Mutating a minibinder against a bacterial YkgJ family protein

The binder covered a surface near the C-terminus of its target, a bacterial YkgJ family cysteine cluster protein. There, a loop rich in acidic and aromatic residues led into a short strand and a helix. The binder had 63 residues and two helices. All structures and effects on binding were computed predictions, and none was measured.

Target sequence: MFNKHSAKSGRKQAKRQKDEKREKNPCEKCIPAKCCMYFSIEIDEPEDEGDYDDLLWIIAHKDVEIYVNDDKWYLMVQTPCRFYDPVRGCLIYPRRPRICREHRLEECEFDEDYGFDLHFHSFEELDRYIRNNT

Starting binder: GELSEEEKEAIEAIFRAELRILRSEIQYLQEEIIDSNDPETRELSRYVRKRYRQIARRLRALQ

Predicted structure:
Amino acid sequence: MFNKHSAKSGRKQAKRQKDEKREKNPCEKCIPAKCCMYFSIEIDEPEDEGDYDDLLWIIAHKDVEIYVNDDKWYLMVQTPCRFYDPVRGCLIYPRRPRICREHRLEECEFDEDYGFDLHFHSFEELDRYIRNNT
Amino acid sequence: GELSEEEKEAIEAIFRAELRILRSEIQYLQEEIIDSNDPETRELSRYVRKRYRQIARRLRALQ
Repeated sequence: MFNKHSAKSGRKQAKRQKDEKREKNPCEKCIPAKCCMYFSIEIDEPEDEGDYDDLLWIIAHKDVEIYVNDDKWYLMVQTPCRFYDPVRGCLIYPRRPRICREHRLEECEFDEDYGFDLHFHSFEELDRYIRNNT
Repeated sequence: GELSEEEKEAIEAIFRAELRILRSEIQYLQEEIIDSNDPETRELSRYVRKRYRQIARRLRALQ
């Protein structure tokens, strides 16, 4: 099952496009827009040596990270959304996918990064964790 | 409501200072979890991150 980690309930569906073209850019307070710089997918929790080895192979790739939050494991890919413009913000704002609409209202933390329960930014960090904890 | 600009600035400075301290603690705890994955350290990390969010929300409310 694949979920963006930040997809929490903020159940205000965007109104239909006729009235919602350019809301005052609510992302003015979230510059740079960190949520537009990556996506994440929930993955199975590793349980044995083979699972951890697979994760090492995955994180050996550039711009790939792994994090854990609320006992769920996620693959994170640092790749800017193609519709993010640093001057204009989201170029498709009224038509954002559901995960972006739900995330924006509740999870926007300007320059502040409060982190996850556990976050592997690199191959070395995951390799160290495996050696020390499994 | 009835806070002067000077009072708001002082409160904001206090909140920002606390957020910096909490951010440093969060980073430190992440390293400890990578090294040992101690359950108590993970619980402490969750607590510190929750406090961070609470203070950040209060700071936004002042602005």

Initially, the binder's first helix reached the target's strand through Gln30 and Ile33, and its helix through Glu31, Ile34 and Asp35. Arginines on the second helix faced the target's Phe110, Tyr114 and Asp117. Each candidate was made from, and compared with, the parent sequence, meaning the best design up to that point.

Were the binder to take on N37G+R49S, the predicted result would be essentially no change in binding. Loop residue Asn37 had hydrogen-bonded to the target's Tyr129, whereas glycine kept only a backbone bond to Asn133. On the second helix, Ser49 traded arginine's loop packing and salt bridge with the target's Asp117 for a hydrogen bond to that aspartate. New backbone bonds in the shifted pose may have offset the losses. The parent sequence stood.

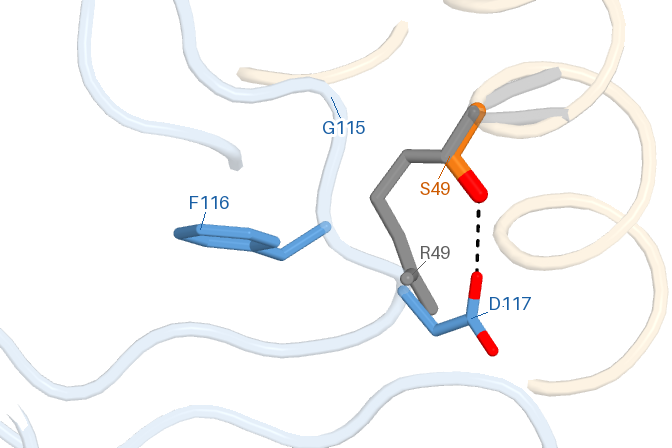
R49S near the target's Gly115, Phe116 and Asp117, with the old binder overlaid on the new pose (old side chain gray, new orange, target residues blue). In every panel, a dashed line is a polar contact in that particular model; the discussion ignores those that don't recur across predictions.

Computed against the parent sequence, S36H+R49S came out negative for binding. Ser36, ending the first helix, had only grazed the target's Asn133, while Arg49 again gave up its salt bridge. The model could not place this candidate confidently, so its contacts were unknown, and it was dropped.

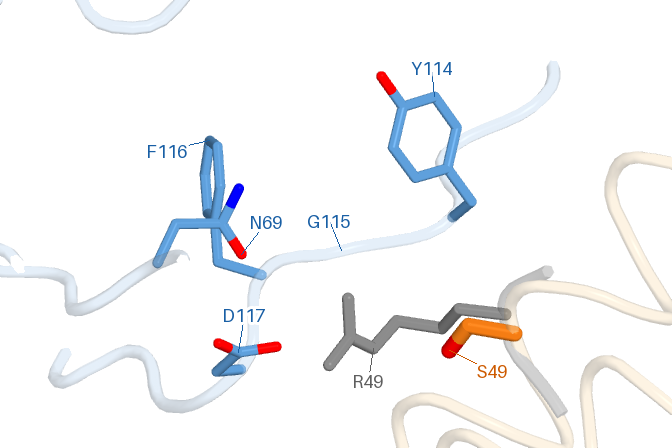
R49S overlaid on the earlier pose, near the target's Tyr114, Phe116 and Asp117.

I26V+I33T, compared with the parent sequence, was predicted to reduce affinity. These first-helix isoleucines had packed against the target's Tyr114 and Leu118, respectively. No reliable pose emerged, and the pair was discarded. Smaller side chains, one of them polar, may have covered those hydrophobic partners less well.

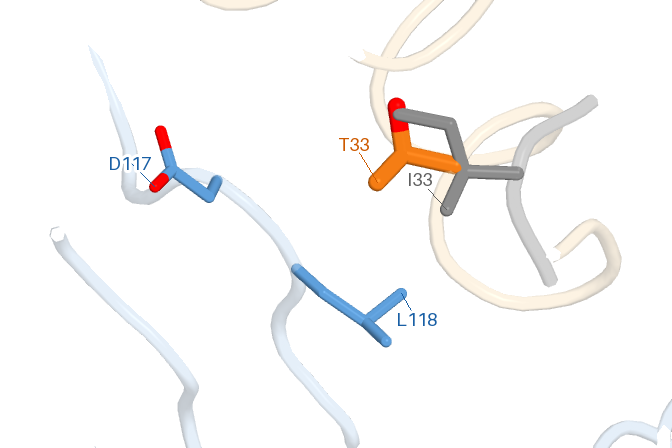
I33T overlaid on the earlier pose, beside the target's Asp117 and Leu118.

When S36H+R49S+R51E was introduced, predicted binding improved, and this became the parent sequence. His36 still only brushed the target's Asn133. In a shifted pose, Ser49 hydrogen-bonded to the backbone of the target's Phe116 and packed against Asp117. Since S36H+R49S had fared worse, R51E made the difference in this background. Yet second-helix position 51 had no steady target contact before or after, so the effect was presumably indirect, perhaps through charge balance on an arginine-rich helix.

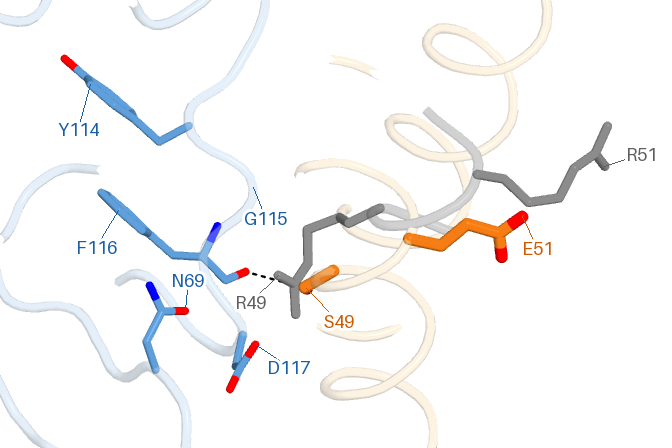
R49S+R51E, with the target's Tyr114, Phe116 and Asp117.

Adopting E32R+S45V+R46K would, by prediction, cost binding, so the parent sequence stayed. Glu32 on the first helix had no steady partner. On the second, Ser45 had hydrogen-bonded to the backbone of the target's Asp117, and Arg46 had formed a salt bridge with Asp71. Lysine keeps the charge but lacks arginine's broad hydrogen-bonding group. With the pose uncertain, no single mutation could be blamed.

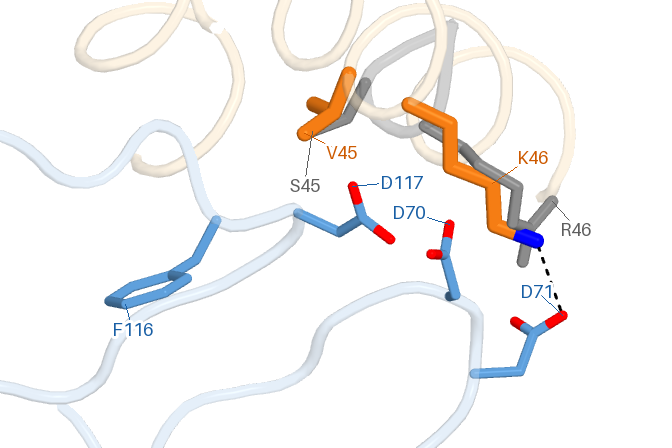
S45V+R46K near the target's Asp70, Asp71 and Asp117.

The computed outcome for D35N+R46Q was flat, and the pair was not kept. Asp35 had only skimmed the target, whereas Asn35 hydrogen-bonded to its Arg128. Gln46 replaced the salt bridge to the target's Asp71 with a hydrogen bond, suggesting that a neutral donor could serve there.

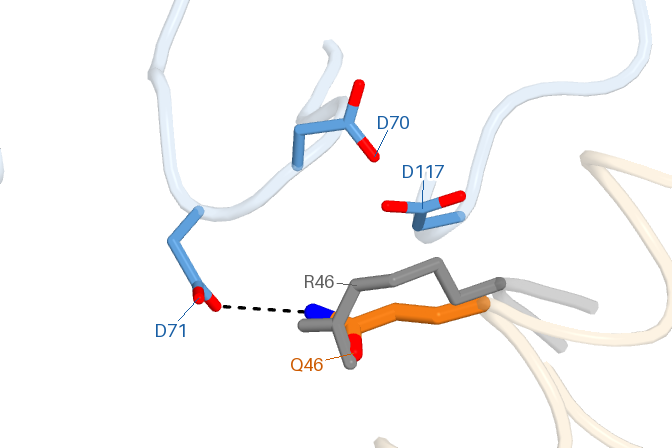
R46Q with the target's Asp70, Asp71 and Asp117.

Relative to the parent sequence, Q30T+H36S was expected to lower affinity. Gln30 had packed against the target's Leu118 and His119 and hydrogen-bonded to the latter's backbone, while His36 hardly made contact. Threonine may have been too short to reach the strand, although no trustworthy pose was available to show it. Neither mutation was retained.

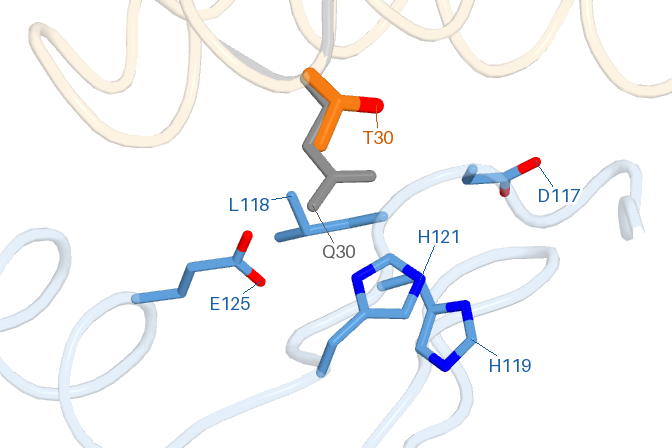
Q30T near the target's Asp117, Leu118 and His119.

With D35T+R42W introduced, modelled binding was essentially unchanged, and the parent sequence remained. Thr35, like the aspartate, scarcely met the target. On the second helix, Trp42 packed against the target's Val68 and Leu118, which arginine had merely grazed. An aromatic ring suits such partners, but contacts also came and went elsewhere, with no net gain.

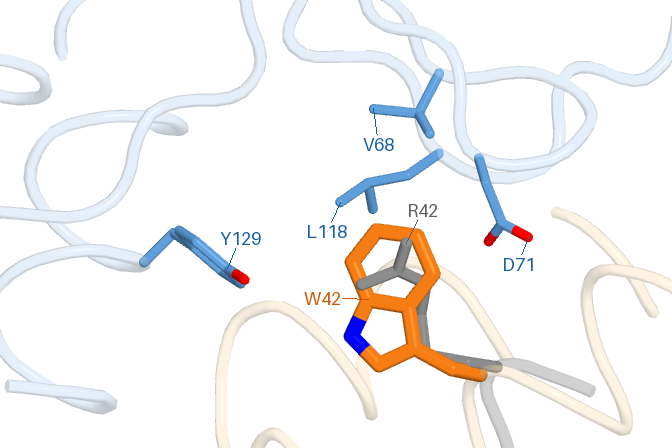
R42W among the target's Val68, Asp71, Leu118 and Tyr129.

Were the binder to carry I33V, the prediction would be a loss of binding. Ile33 had packed against the target's Leu118 and made a backbone hydrogen bond to Asn133. Valine is one carbon smaller and perhaps fitted this parent's arrangement less snugly. The candidate had no dependable pose and was set aside.

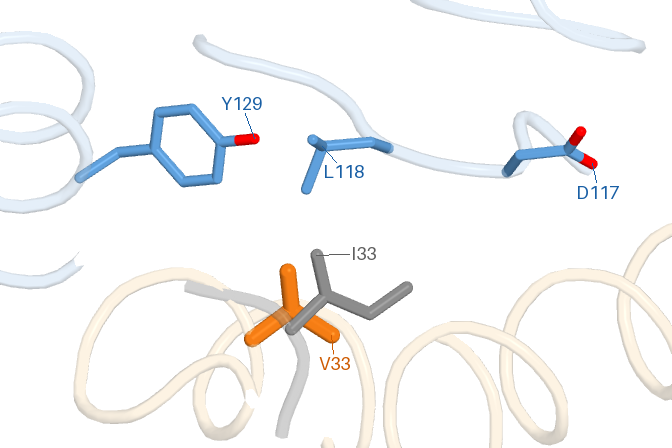
I33V beside the target's Asp117, Leu118 and Tyr129.

Set against the parent sequence, R46Y+L59I was computed to be unfavorable and was dropped. Arg46 had paired with the target's Asp71, and Leu59, late in the second helix, had rested against Phe110. Tyrosine's bulk or isoleucine's branching near the backbone could have interfered, but the uncertain pose left the cause open.

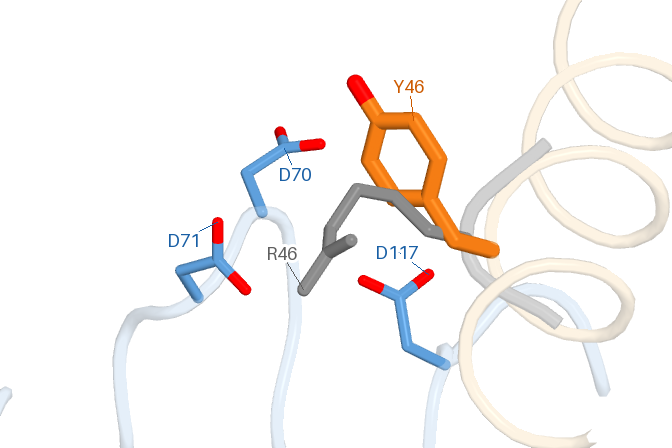
R46Y near the target's Asp70, Asp71 and Asp117.

I33V+R46K was predicted to reduce affinity sharply and was not kept. It altered both the packing against the target's Leu118 and the salt bridge to Asp71, and yielded no reliable pose. The loss exceeded that for I33V alone, suggesting that lysine was a poor substitute for Arg46 here.

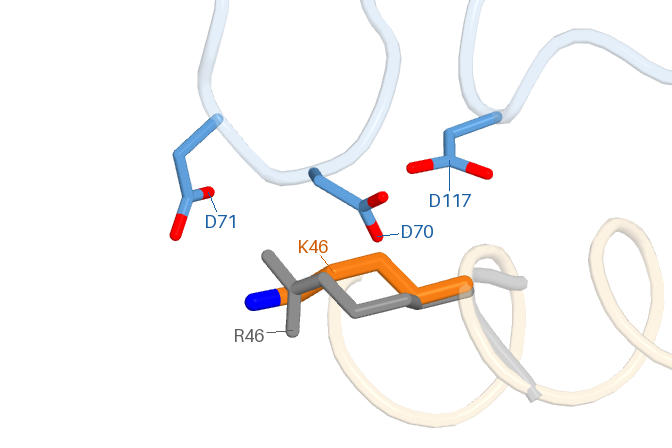
R46K overlaid on the earlier pose, near the target's Asp70, Asp71 and Asp117.

When T41A+Q54E entered the parent sequence, computed binding improved, and both were carried forward. Neither second-helix position touched the target steadily, before or after. The pose shifted, however: Ile33 gained packing and Arg42 a hydrogen bond with the target's Tyr129, while Asn37 lost its bond to that residue. Alanine favors helices and glutamate might pair with nearby binder arginines, but the contacts did not directly explain the gain.

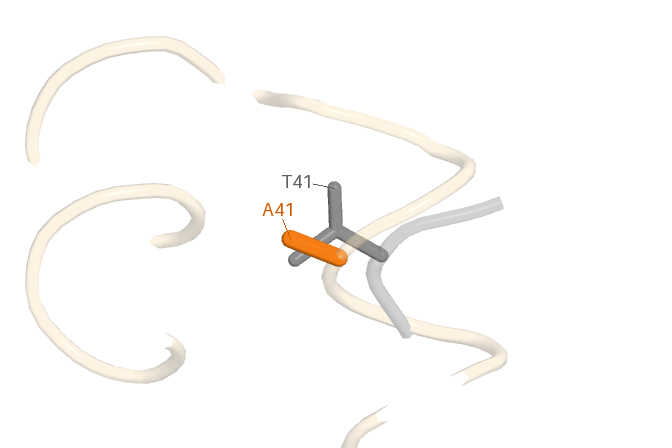
T41A, with no target residue close enough to draw.

Taking on I33F+R46K would bring a large predicted loss of binding, so the parent sequence held. Ile33 had been lying against the target's Leu118 and Tyr129, where phenylalanine may have been too bulky. Lysine again replaced the arginine paired with Asp71. Without a confident placement, the two effects could not be separated.

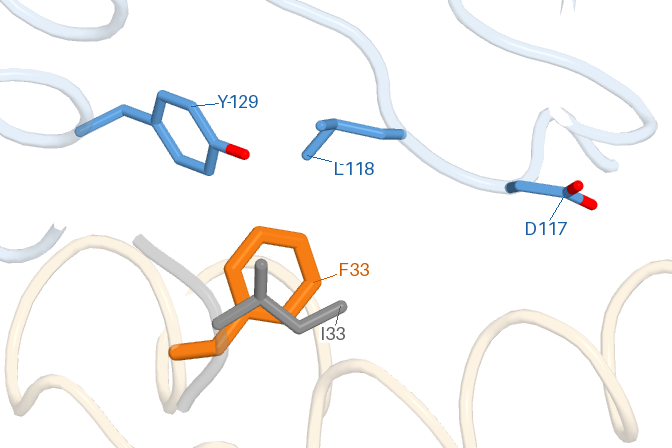
I33F beside the target's Asp117, Leu118 and Tyr129.

The computed comparison for Q30L+R42E was strongly negative, and the pair was discarded. Gln30 had hydrogen-bonded to the backbone of the target's Asp117 and His119, which leucine's side chain cannot do. Arg42 had bonded to the target's Tyr129 and Asn133, and glutamate reversed its charge near an acidic surface. Either could have contributed, as no pose was dependable.

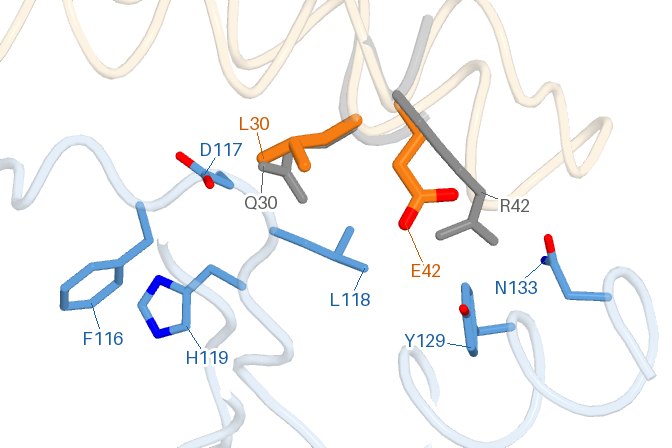
Q30L+R42E overlaid on the earlier pose, with the target's Asp117, His119, Tyr129 and Asn133.

E31K+R42V, compared with the parent sequence, was expected to weaken affinity and was not retained. Glu31 had formed a salt bridge with the target's Arg128, which lysine would tend to repel, and Arg42 had engaged Tyr129 and Asn133. Neither replacement made steady contact. A new salt bridge from Arg53 to the target's Asp70 apparently did not compensate.

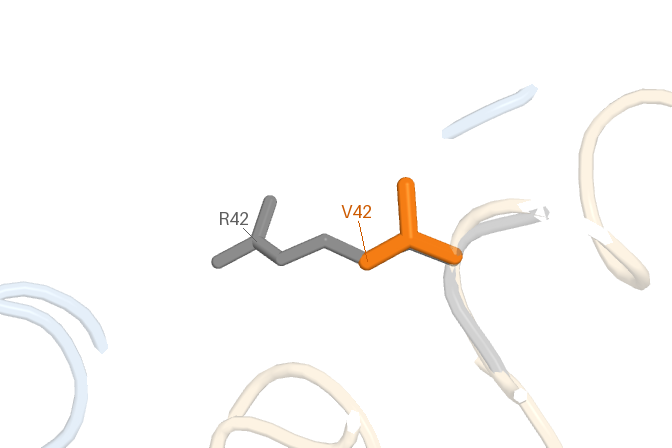
R42V with the old binder overlaid on the new pose and no target residue near enough to draw.

When N37G was introduced, modelled binding improved, giving a new parent sequence. Asn37 had packed against the target's Asn133, which glycine only brushed. Elsewhere, Ser49 gained packing on the target's Asp117 and Arg53 a salt bridge with Asp70. Glycine may have eased the turn between the helices. Its earlier neutral result had come alongside R49S, when Asn37 still had a hydrogen bond to Tyr129 to lose.

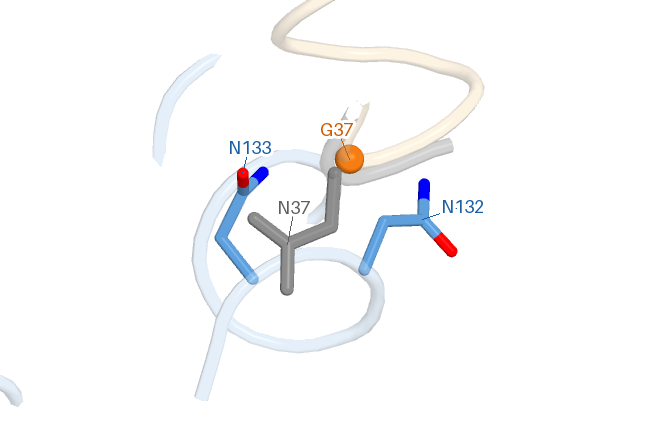
N37G beside the target's Asn132 and Asn133.

Were the binder to take on I33V+S45V, the predicted result would be better binding, and both were carried forward. Val33 kept isoleucine's contacts with the target's Leu118, Tyr129 and Asn133. Val45 lost serine's hydrogen bond to the Asp117 backbone, while Gln30 moved its bonding from the target's His119 to Phe116 and Asp117. Both mutations had appeared in losing candidates, so their value apparently depended on each other or on the changed parent.

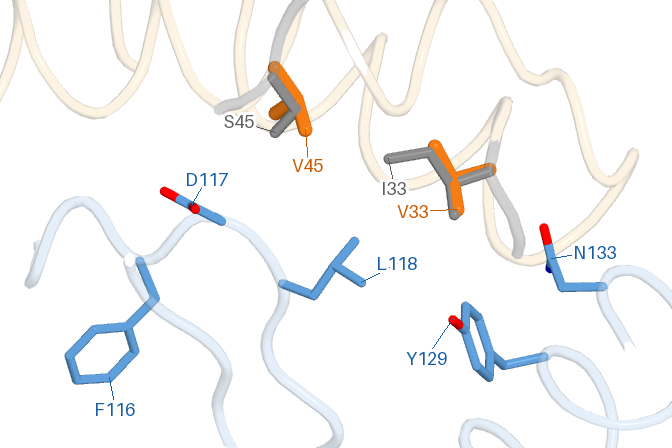
I33V+S45V with the target's Phe116, Asp117, Leu118, Tyr129 and Asn133.

Computed against the parent sequence, Q27L was flat for binding and was not kept. Neither glutamine nor leucine at this first-helix position touched the target steadily, which probably explained the indifference.

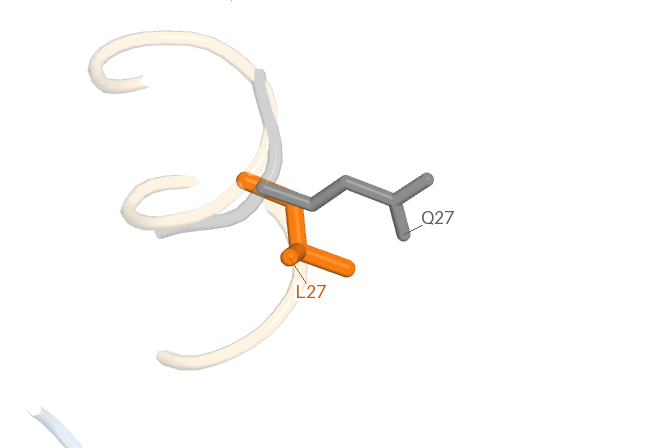
Q27L, with no target residue within drawing range.

The best design overall carried I33V+S36H+N37G+T41A+S45V+R49S+R51E+Q54E. It was predicted to bind far better than the starting binder, with a confidently modelled interface.

Final binder: GELSEEEKEAIEAIFRAELRILRSEIQYLQEEVIDHGDPEARELVRYVSKEYREIARRLRALQ

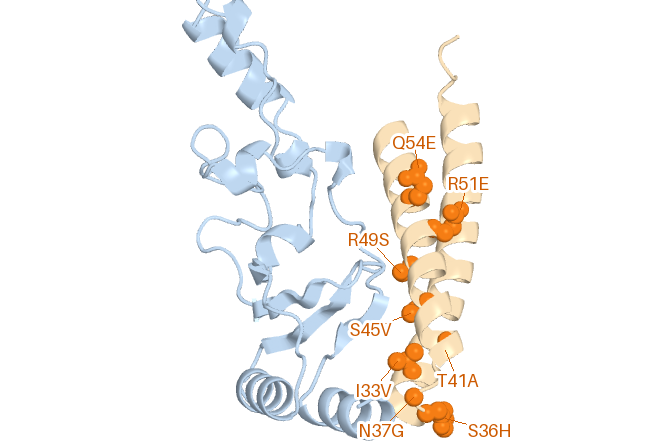
The final complex, with the target pale blue, the binder pale orange and side chains that differ from the start as orange spheres.

The predictions favored a binder with hydrophobic side chains against the target's nonpolar patches: Val33 and Ile34 over Leu118, Phe120 and Tyr129, and Leu19, Ala56 and Leu59 around Phe110. They favored a long polar side chain at position 30 to reach the strand's backbone, and accommodated a small serine at 49 beside Asp117. Charges were complementary, with the binder's Arg46, Lys50 and Arg53 meeting the target's Asp71, Asp70 and Asp117, and its Asp35 meeting Arg128. Glycine at 37 and glutamate at 51 helped in particular backgrounds, despite little or no target contact.

The predictions argued against threonine or leucine at 30, polar or aromatic residues at 33, lysine or tyrosine at 46, and charge reversal at 31 or 42. Those warnings came from combined mutations and were therefore tentative, and even the preference between isoleucine and valine at 33 depended on the surrounding sequence.